Scientist: The target is an HTH merR-type domain-containing protein from Cyanophyceae: MTTTTAASSLTTAPTYSYKELIRTLSKRLRRRITKSTLSRWMALALIPPNPTGKPRKYSERDVLKIWFIARAIERNRNATLAQERLIDFLENYPCL

The starting nanobody, numbered sequentially along its chain, is: EVQLVESGGGLVQAGGSLRLSCVASGITISNSPMAWYRQPPGNERDWVATIVRERTSYADSVKGRFTVSRDNAKNTLYLQMNSLEPEDTATYYCWDSINSIWGQGTLVTVSS

Computed backbone of the complex, before any changes:
């Protein structure tokens, strides 16, 4: 069960603060992202808001889900279709 | 006015099964993307399962053991949990993504 990459363990490890999440997604999408836009995308990606007073951290898997939703919405602006495609995508990449 | 109420939790031995229910009132959930989350004692809420229309997705730790489903006539979301393990011990929450509301939670305790 030894892997030479840390990608699978790091993919789920919470490493991004909220600010780092905005910065990382802005770089990957090559566009500025507001807090309100990120909040909407997180809801569509089925990533709940932080319910506690402690800052929540996000994983690479969270980044991937949000990135996927952002790209899908940009193409056809249909939230339900984007979410269905996200589910299909996640089922095809179970090790992320 | 609008709420989700989970039920069906309890104490169960490892290897057992439970069926959780999440009854919605004040909203119709038939087309709403919904999910189950769980919060182990002293930890953050972790994703368990998602349903979007008829598509479902599961966390790797529960795949093959848990099944999410929805009964639109009863405005109810279900989580069938089989082959329960002590690591499944948590408070289970349903979440409606469109309205961004949580239920109050139902405690599941799995003993060995």
């Amino acid at each position: 069960m030894t892997t030479t990459t840390a990608a699978s363990s790091l993919t789920t490890a919470p490493t991004y603060s909220y600010k780092e999440l905005i910065r990382t997604l802005s770089k990957r999408l090559r566009r500025r992202i507001t807090k309100s836009t990120l909040s909407r995308w997180m809801a569509l990606a089925l990533i709940p808001p932080n319910p506690t007073g402690k800052p929540r951290k996000y994983s690479e898997r969270d980044v991937l889900k949000i990135w996927f939703i952002a790209r899908a919405i940009e193409r056809n602006r249909n939230a339900t279709l984007a979410q269905e495609r996200l589910i299909d995508f996640l089922e095809n990449y179970p090790c992320l | 006015e609008v709420q989700l109420v989970e039920s069906g939790g309890g104490l169960v031995q490892a290897g057992g099964s439970l069926r959780l229910s999440c009854v919605a009132s004040g909203i119709t959930i038939s087309n709403s993307p919904m999910a189950w989350y769980r919060q182990p004692p002293g930890n953050e809420r972790d994703w368990v399962a998602t349903i979007v229309r008829e598509r479902t997705s599961y966390a790797d730790s529960v795949k093959g053991r848990f099944t999410v489903s929805r009964d639109n006539a009863k405005n109810t979301l279900y989580l069938q949990m089989n082959s329960l393990e002590p690591e499944d011990t948590a408070t289970y929450y349903c979440w409606d993504s469109i309205n961004s509301i949580w239920g109050q939670g139902t405690l599941v305790t799995v003993s060995s």

Colleague: Every structure and binding verdict here comes from prediction, not measurement.

Scientist: The first trial changes the binder's serine 57 to arginine in CDR2 and serine 97 to tyrosine in CDR3. Does that favour binding or disfavour it?

Colleague: It strongly disfavours predicted binding. Ser57 originally rests against target Ile87 and hydrogen-bonds to target Glu91, while Ser97 grazes target Ala43 and Leu46. The variant has no reliable pose, so contacts cannot explain the drop.

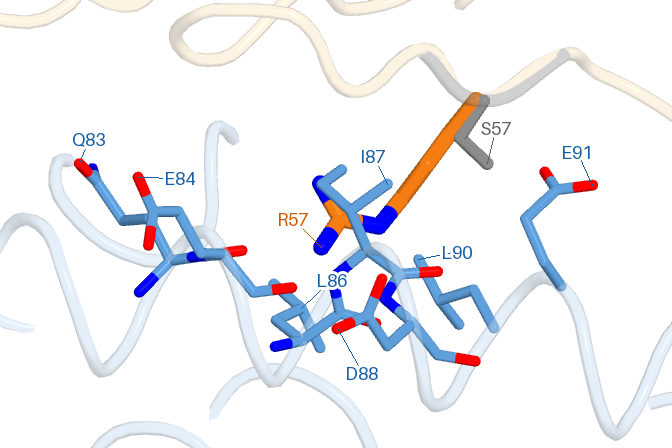
Serine 57 to arginine, overlaid on the earlier pose, with the old side chain gray, the new one orange and target residues, including Ile87 and Glu91, blue. Each close-up shows one of several predicted models, with close polar atoms joined by dashes; only those that persist from model to model count as bonds in the text.

Scientist: Does threonine 50 to leucine in CDR2, with serine 57 to arginine, make a better or a worse binder?

Colleague: Neither; the prediction stays comparable. Leu50 keeps threonine's contact with target Ile87 and adds target Leu46, but Arg57 loses serine's contacts and sits near target Arg61. Extra hydrophobic packing and charge repulsion may cancel. The starting design remains the reference, our best so far.

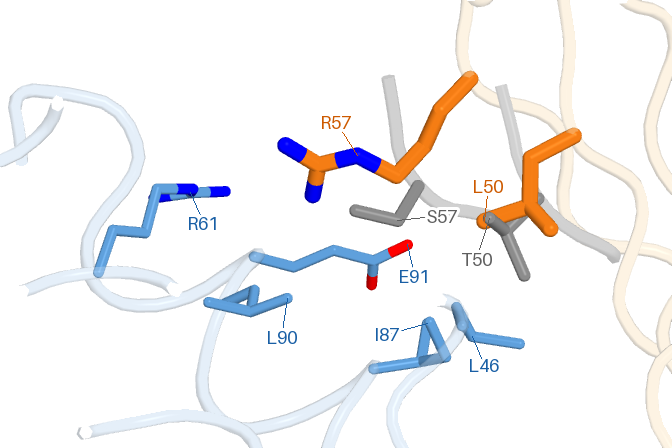
Threonine 50 to leucine and serine 57 to arginine, with target Leu46, Arg61 and Ile87.

Scientist: Tag threonine 50 to leucine plus serine 97 to tyrosine as better, worse or a tie.

Colleague: Worse, by a wide predicted margin. Thr50's contact with target Ile87 and Ser97's light touch give way to no dependable pose. Both large drops involve Tyr97, hinting that its ring fits poorly in these surroundings.

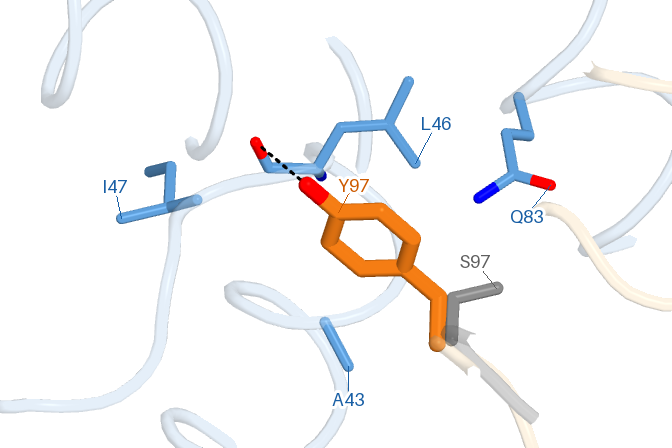
Serine 97 to tyrosine, with target Ala43, Leu46, Ile47 and Gln83.

Scientist: True or false: tryptophan 95 to valine with serine 97 to tyrosine, both in CDR3, would outperform the reference.

Colleague: True, it is predicted to, and both mutations carry forward. Trp95 lay against target Leu46 and Pro48. Now Tyr97 covers those along with target Ala43 and Ile47, while Val95 meets target Pro49. Binder Arg55 also gains a salt bridge to target Glu91, though some CDR2 packing is lost. Removing the bulky tryptophan plausibly makes room for tyrosine on this hydrophobic patch, but the credit belongs to the pair.

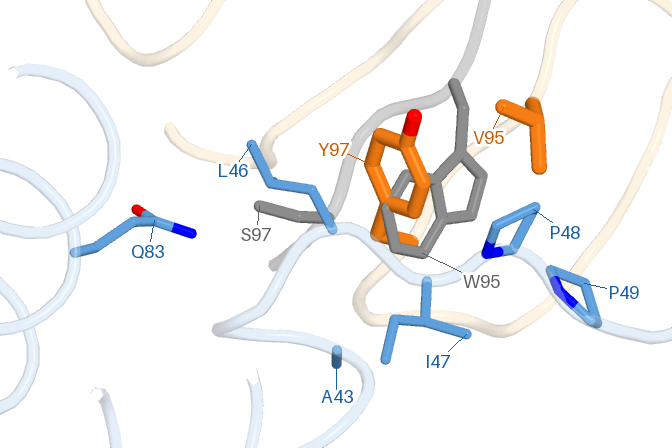
Tryptophan 95 to valine and serine 97 to tyrosine, with target Leu46, Ile47, Pro48 and Pro49.

Scientist: Does arginine 55 to tyrosine, in CDR2, favour binding or disfavour it?

Colleague: It disfavours it in the prediction. Arg55 forms salt bridges with target Glu84, Asp88 and Glu91 and leans on target Ile87. Tyrosine only brushes Ile87 and Glu91. A neutral ring apparently cannot replace a positive charge along this acidic helix face.

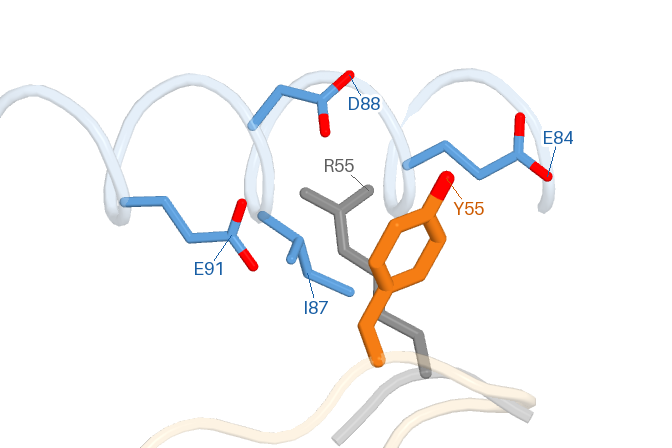
Arginine 55 to tyrosine, with target Glu84, Ile87, Asp88 and Glu91.

Scientist: Is the binder better or worse with serine 57 to arginine alone?

Colleague: Better, as modelled, and this becomes the reference. Ser57 by now hardly reaches target Glu91, whereas arginine lies against both Glu91 and target Leu90. No salt bridge appears, so its length may matter more than its charge.

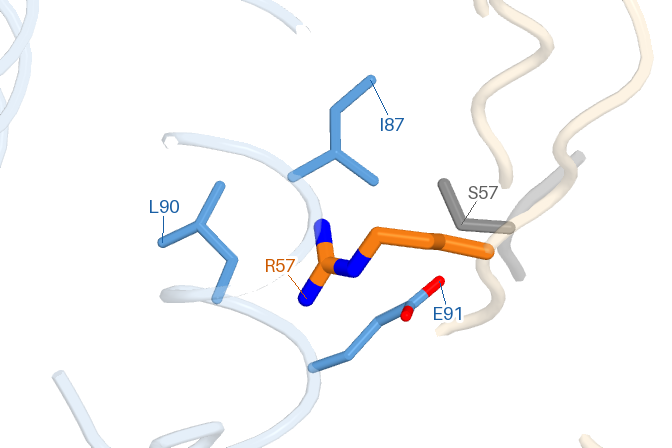
Serine 57 to arginine, with target Ile87, Leu90 and Glu91.

Scientist: Better, worse or tie: arginine 55 to leucine with tyrosine 97 to histidine?

Colleague: Far worse in the prediction, with no trustworthy pose. Leucine cannot make Arg55's salt bridges, and histidine is smaller and more polar than the tyrosine covering target Leu46, Ile47 and Pro48. Both regions may suffer at once.

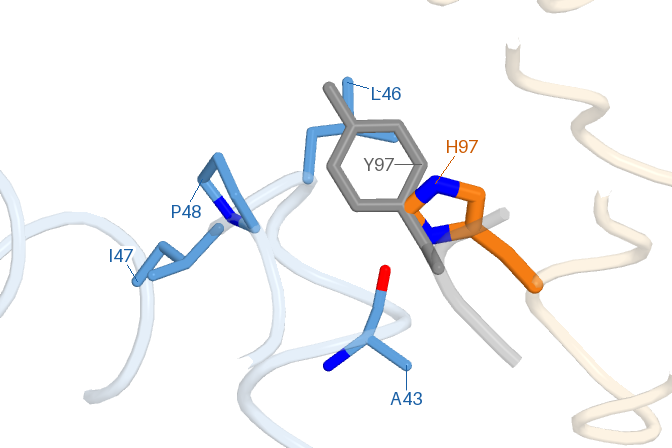
Tyrosine 97 to histidine, with target Ala43, Leu46, Ile47 and Pro48.

Scientist: True or false: arginine 53 to lysine in CDR2, with tyrosine 97 to valine, would beat the reference.

Colleague: False, it is expected to fall far short, and it cannot be placed reliably. Arg53 hydrogen-bonds to target Gln83 and pairs with target Glu84. Lysine keeps the charge but changes the bonding geometry, while valine lacks tyrosine's reach across the target loop. Either could contribute.

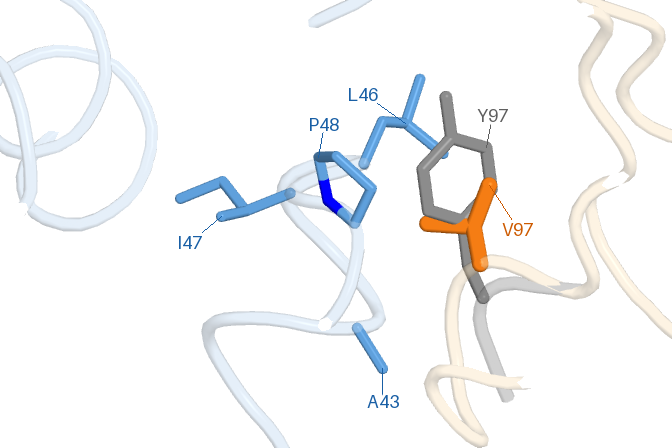
Tyrosine 97 to valine, overlaid on the earlier pose, with target Leu46, Ile47 and Pro48.

Scientist: Does arginine 57 to phenylalanine, with serine 100 to histidine in CDR3, help binding or hinder it?

Colleague: It hinders predicted binding. Phe57 keeps target Glu91 but exchanges target Leu90 for Ile87 and Leu96. His100 hydrogen-bonds to target Ser39, giving up serine's contact with target Pro49. Binder Arg55 also loses target Ile87, and binder Trp102 loses target Pro51. The new contacts seem not to repay those losses.

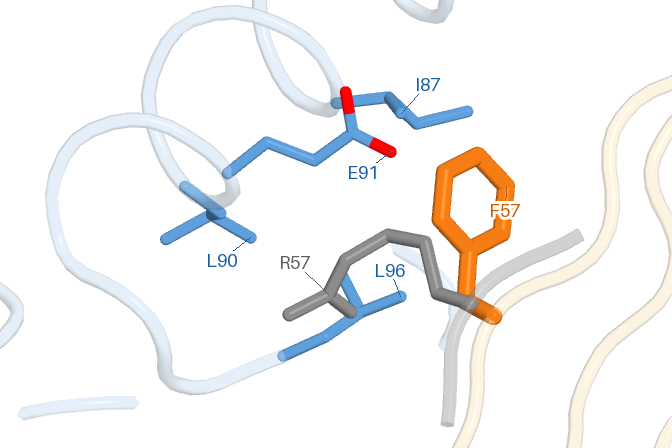
Arginine 57 to phenylalanine, with target Ile87, Leu90, Glu91 and Leu96.

Scientist: Would arginine 55 to tryptophan with tyrosine 97 to methionine give a better or a worse binder?

Colleague: A much worse one, by prediction, and no credible pose emerges. Tryptophan brings no charge to the target acids that Arg55 engages, and flexible methionine lacks the flat ring that rests on the target loop. Their effects cannot be separated here.

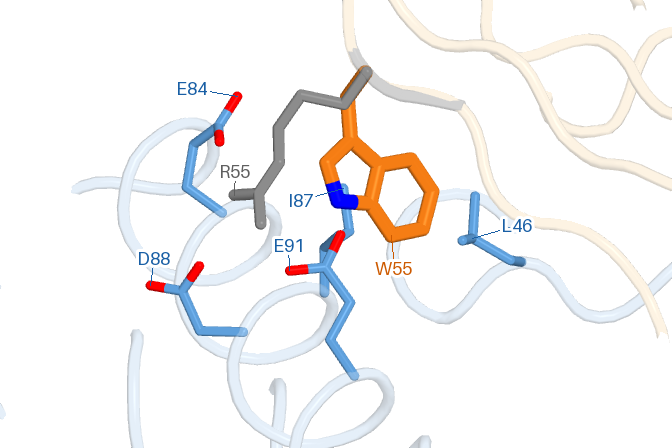
Arginine 55 to tryptophan, overlaid on the earlier pose, with target Glu84, Asp88 and Glu91.

Scientist: Tag threonine 50 to leucine plus arginine 57 to leucine: better, worse or tie.

Colleague: Better in the prediction, so both join the reference. Thr50 only skims target Leu46, whereas Leu50 settles against target Leu46 and Leu96. Leu57 retains arginine's contacts with target Leu90 and Glu91, so those need no positive charge. Added hydrophobic burial may explain the pair's gain, even though binder Val52 and Arg53 lose some packing.

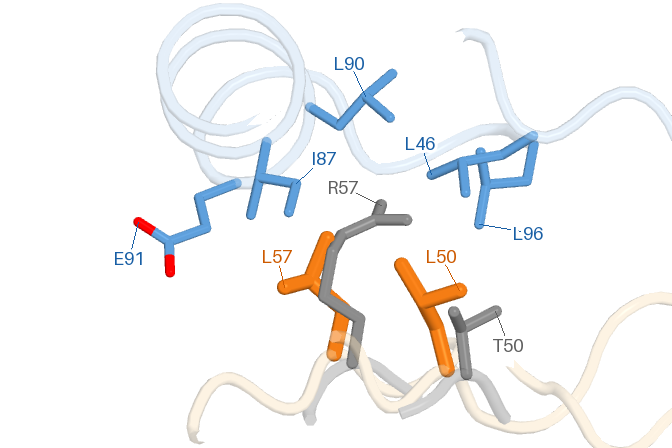
Threonine 50 to leucine and arginine 57 to leucine, with target Leu46, Leu90, Glu91 and Leu96.

Scientist: True or false: tyrosine 97 to asparagine would outperform this reference.

Colleague: False, it is predicted to underperform. Asn97 leaves target Leu46, Ile47 and Pro48 for target Gln83, and the pose shifts. New contacts form elsewhere, but binder Arg53 and Arg55 lose hydrogen bonds to the target helix. The ring therefore seems to help position the whole nanobody.

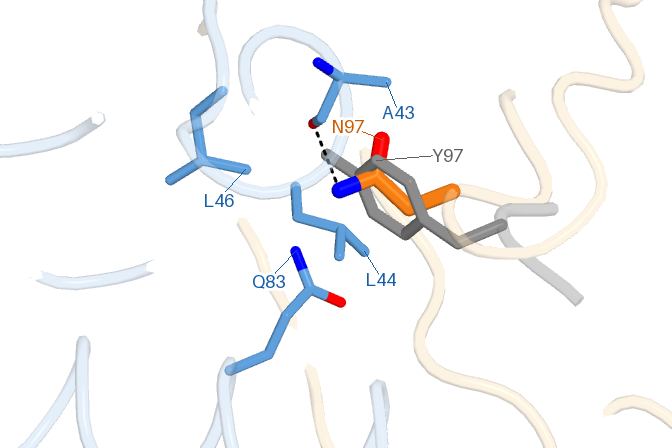
Tyrosine 97 to asparagine, with the old binder overlaid on the new pose, near target Ala43, Leu46 and Gln83.

Scientist: Does leucine 50 to proline with arginine 55 to phenylalanine favour binding or disfavour it?

Colleague: It heavily disfavours modelled binding. Pro50 loses target Leu96 and scarcely meets target Leu46, and proline may also strain the binder's strand. Phe55 touches target Glu84 but makes none of arginine's salt bridges. Some added packing elsewhere apparently cannot compensate.

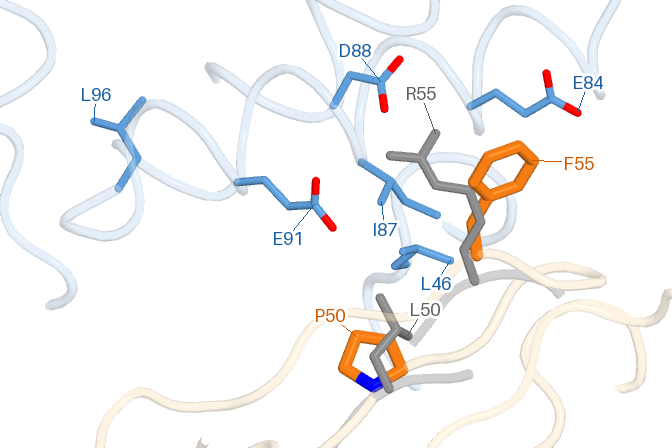
Leucine 50 to proline and arginine 55 to phenylalanine, with target Leu46, Glu84, Asp88 and Leu96.

Scientist: Do valine 52 to threonine, in CDR2, and serine 100 to proline make the binder better or worse?

Colleague: Worse, as computed. Val52 sits against target Ile87, which the more polar threonine only grazes. Pro100 keeps serine's contact with target Pro49. Binder Arg53 loses its bonds to target Gln83 and Glu84, and binder Arg55 its hydrogen bond to Glu84's backbone. Either mutation might unsettle CDR2's fit.

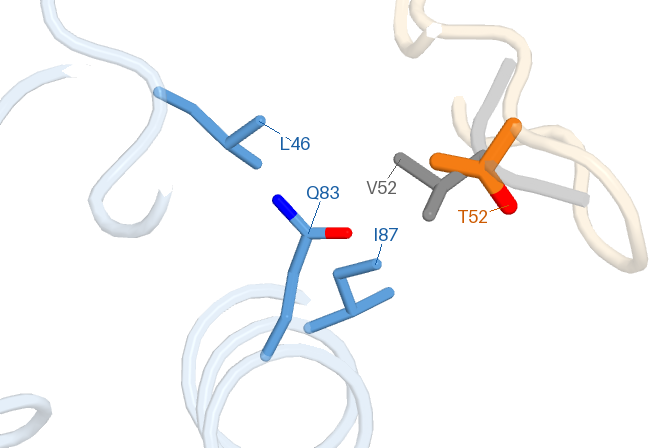
Valine 52 to threonine, with target Leu46, Gln83 and Ile87.

Scientist: Better, worse or tie for arginine 55 to tyrosine with tyrosine 97 to tryptophan?

Colleague: Much worse in the prediction, without a convincing pose. Tyr55 alone already forfeits the salt bridges. Tryptophan may also be too bulky for tyrosine's place on the target loop, but this trial does not isolate that.

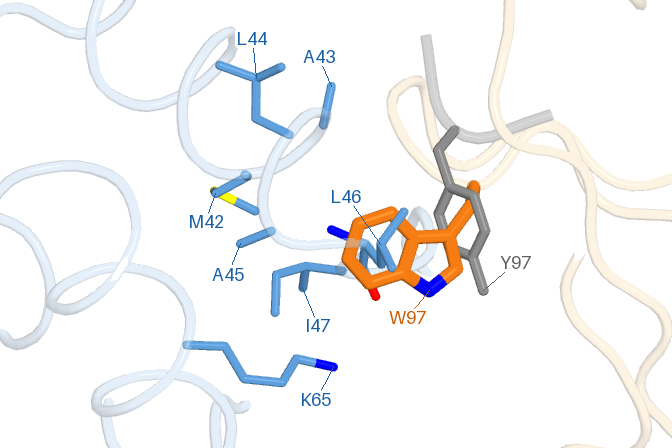
Tyrosine 97 to tryptophan, overlaid on the earlier pose, with target Ala43, Leu46 and Ile47.

Scientist: True or false: tyrosine 97 to phenylalanine would beat the reference.

Colleague: False, the two are predicted to roughly tie. Phenylalanine covers the same target residues, Leu46, Ile47 and Pro48, suggesting that the ring does the work and the hydroxyl is dispensable. The reference keeps Tyr97.

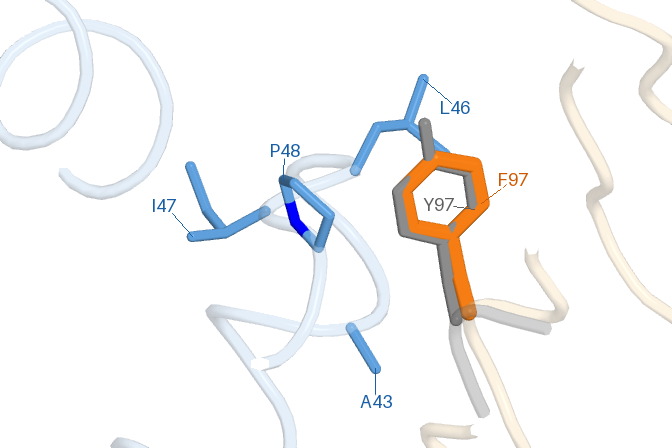
Tyrosine 97 to phenylalanine, with target Ala43, Leu46, Ile47 and Pro48.

Scientist: Do serine 100 to valine and isoleucine 101 to tryptophan, both in CDR3, favour binding or disfavour it?

Colleague: They disfavour predicted binding. Before and after, binder position 100 rests on target Pro49 and position 101 just brushes it, so the contacts do not explain the decline.

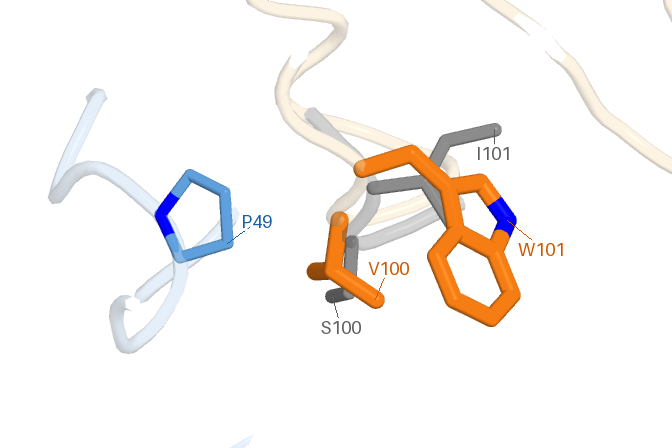
Serine 100 to valine and isoleucine 101 to tryptophan, with target Pro49.

Scientist: Does isoleucine 101 to lysine give a better or a worse binder?

Colleague: Neither; predicted binding stays comparable, and Ile101 remains. Both side chains hardly reach target Pro49, which may be why adding a charge matters little.

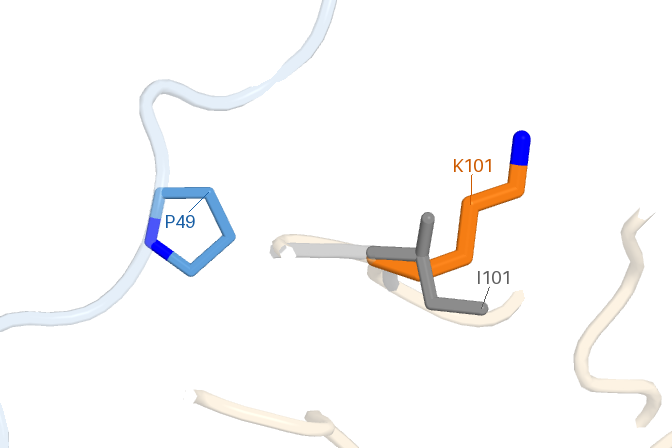
Isoleucine 101 to lysine, with target Pro49.

Scientist: Tag leucine 50 to threonine with tyrosine 97 to aspartate: better, worse or tie.

Colleague: Far worse as modelled, and no reliable pose results. Threonine probably gives up leucine's packing against target Leu46 and Leu96, while aspartate would put a charge where tyrosine covers hydrophobic surface.

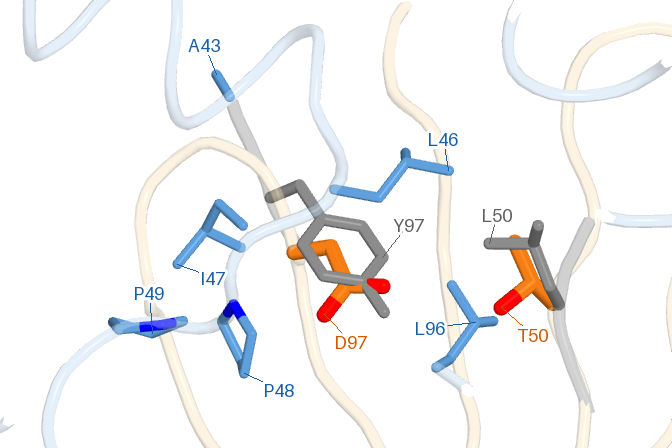
Leucine 50 to threonine and tyrosine 97 to aspartate, overlaid on the earlier pose, with target Leu46, Pro48 and Leu96.

Scientist: Which design is best overall?

Colleague: The one combining threonine 50 to leucine, serine 57 to leucine, tryptophan 95 to valine and serine 97 to tyrosine. Its interface is confidently modelled, and it is predicted to bind far better than the start: EVQLVESGGGLVQAGGSLRLSCVASGITISNSPMAWYRQPPGNERDWVALIVRERTLYADSVKGRFTVSRDNAKNTLYLQMNSLEPEDTATYYCVDYINSIWGQGTLVTVSS

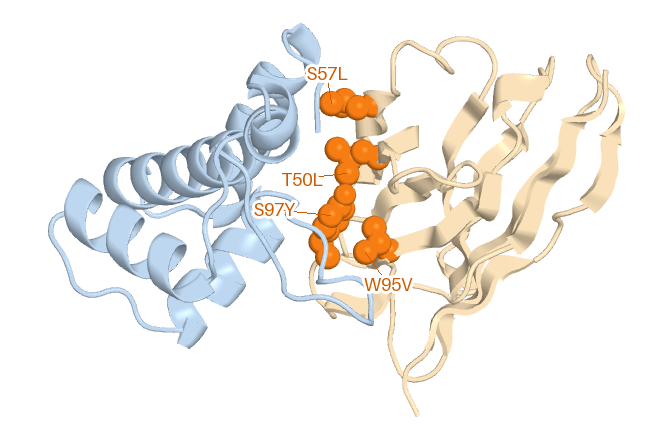
The final complex, with the target pale blue, the binder pale orange and side chains that differ from the start as orange spheres.

Scientist: What does this target want from a binder?

Colleague: The predictions favour engaging two surfaces. The target's hydrophobic loop, Leu46 to Pro49, suits tyrosine or phenylalanine at binder position 97, alongside a small valine at 95. Binder Pro33 and Ser100, with framework Tyr37 and Trp102, complete that packing.

The target's acidic helix suits binder Arg55, which spans its Glu84, Asp88 and Glu91, supported by binder Arg53. The nearby hydrophobic surface suits aliphatic side chains: binder Leu50 against target Leu46 and Leu96, binder Val52 against target Ile87, and binder Leu57 against target Leu90. Peripheral binder position 101 tolerates lysine.

In the binder, the predictions argue against removing the charge at 55, placing a small polar residue at 97 and, probably, keeping Trp95 beside Tyr97. Evidence from paired mutations also cautions, less firmly, against Pro50, Thr52, Phe57 and replacing Ser100.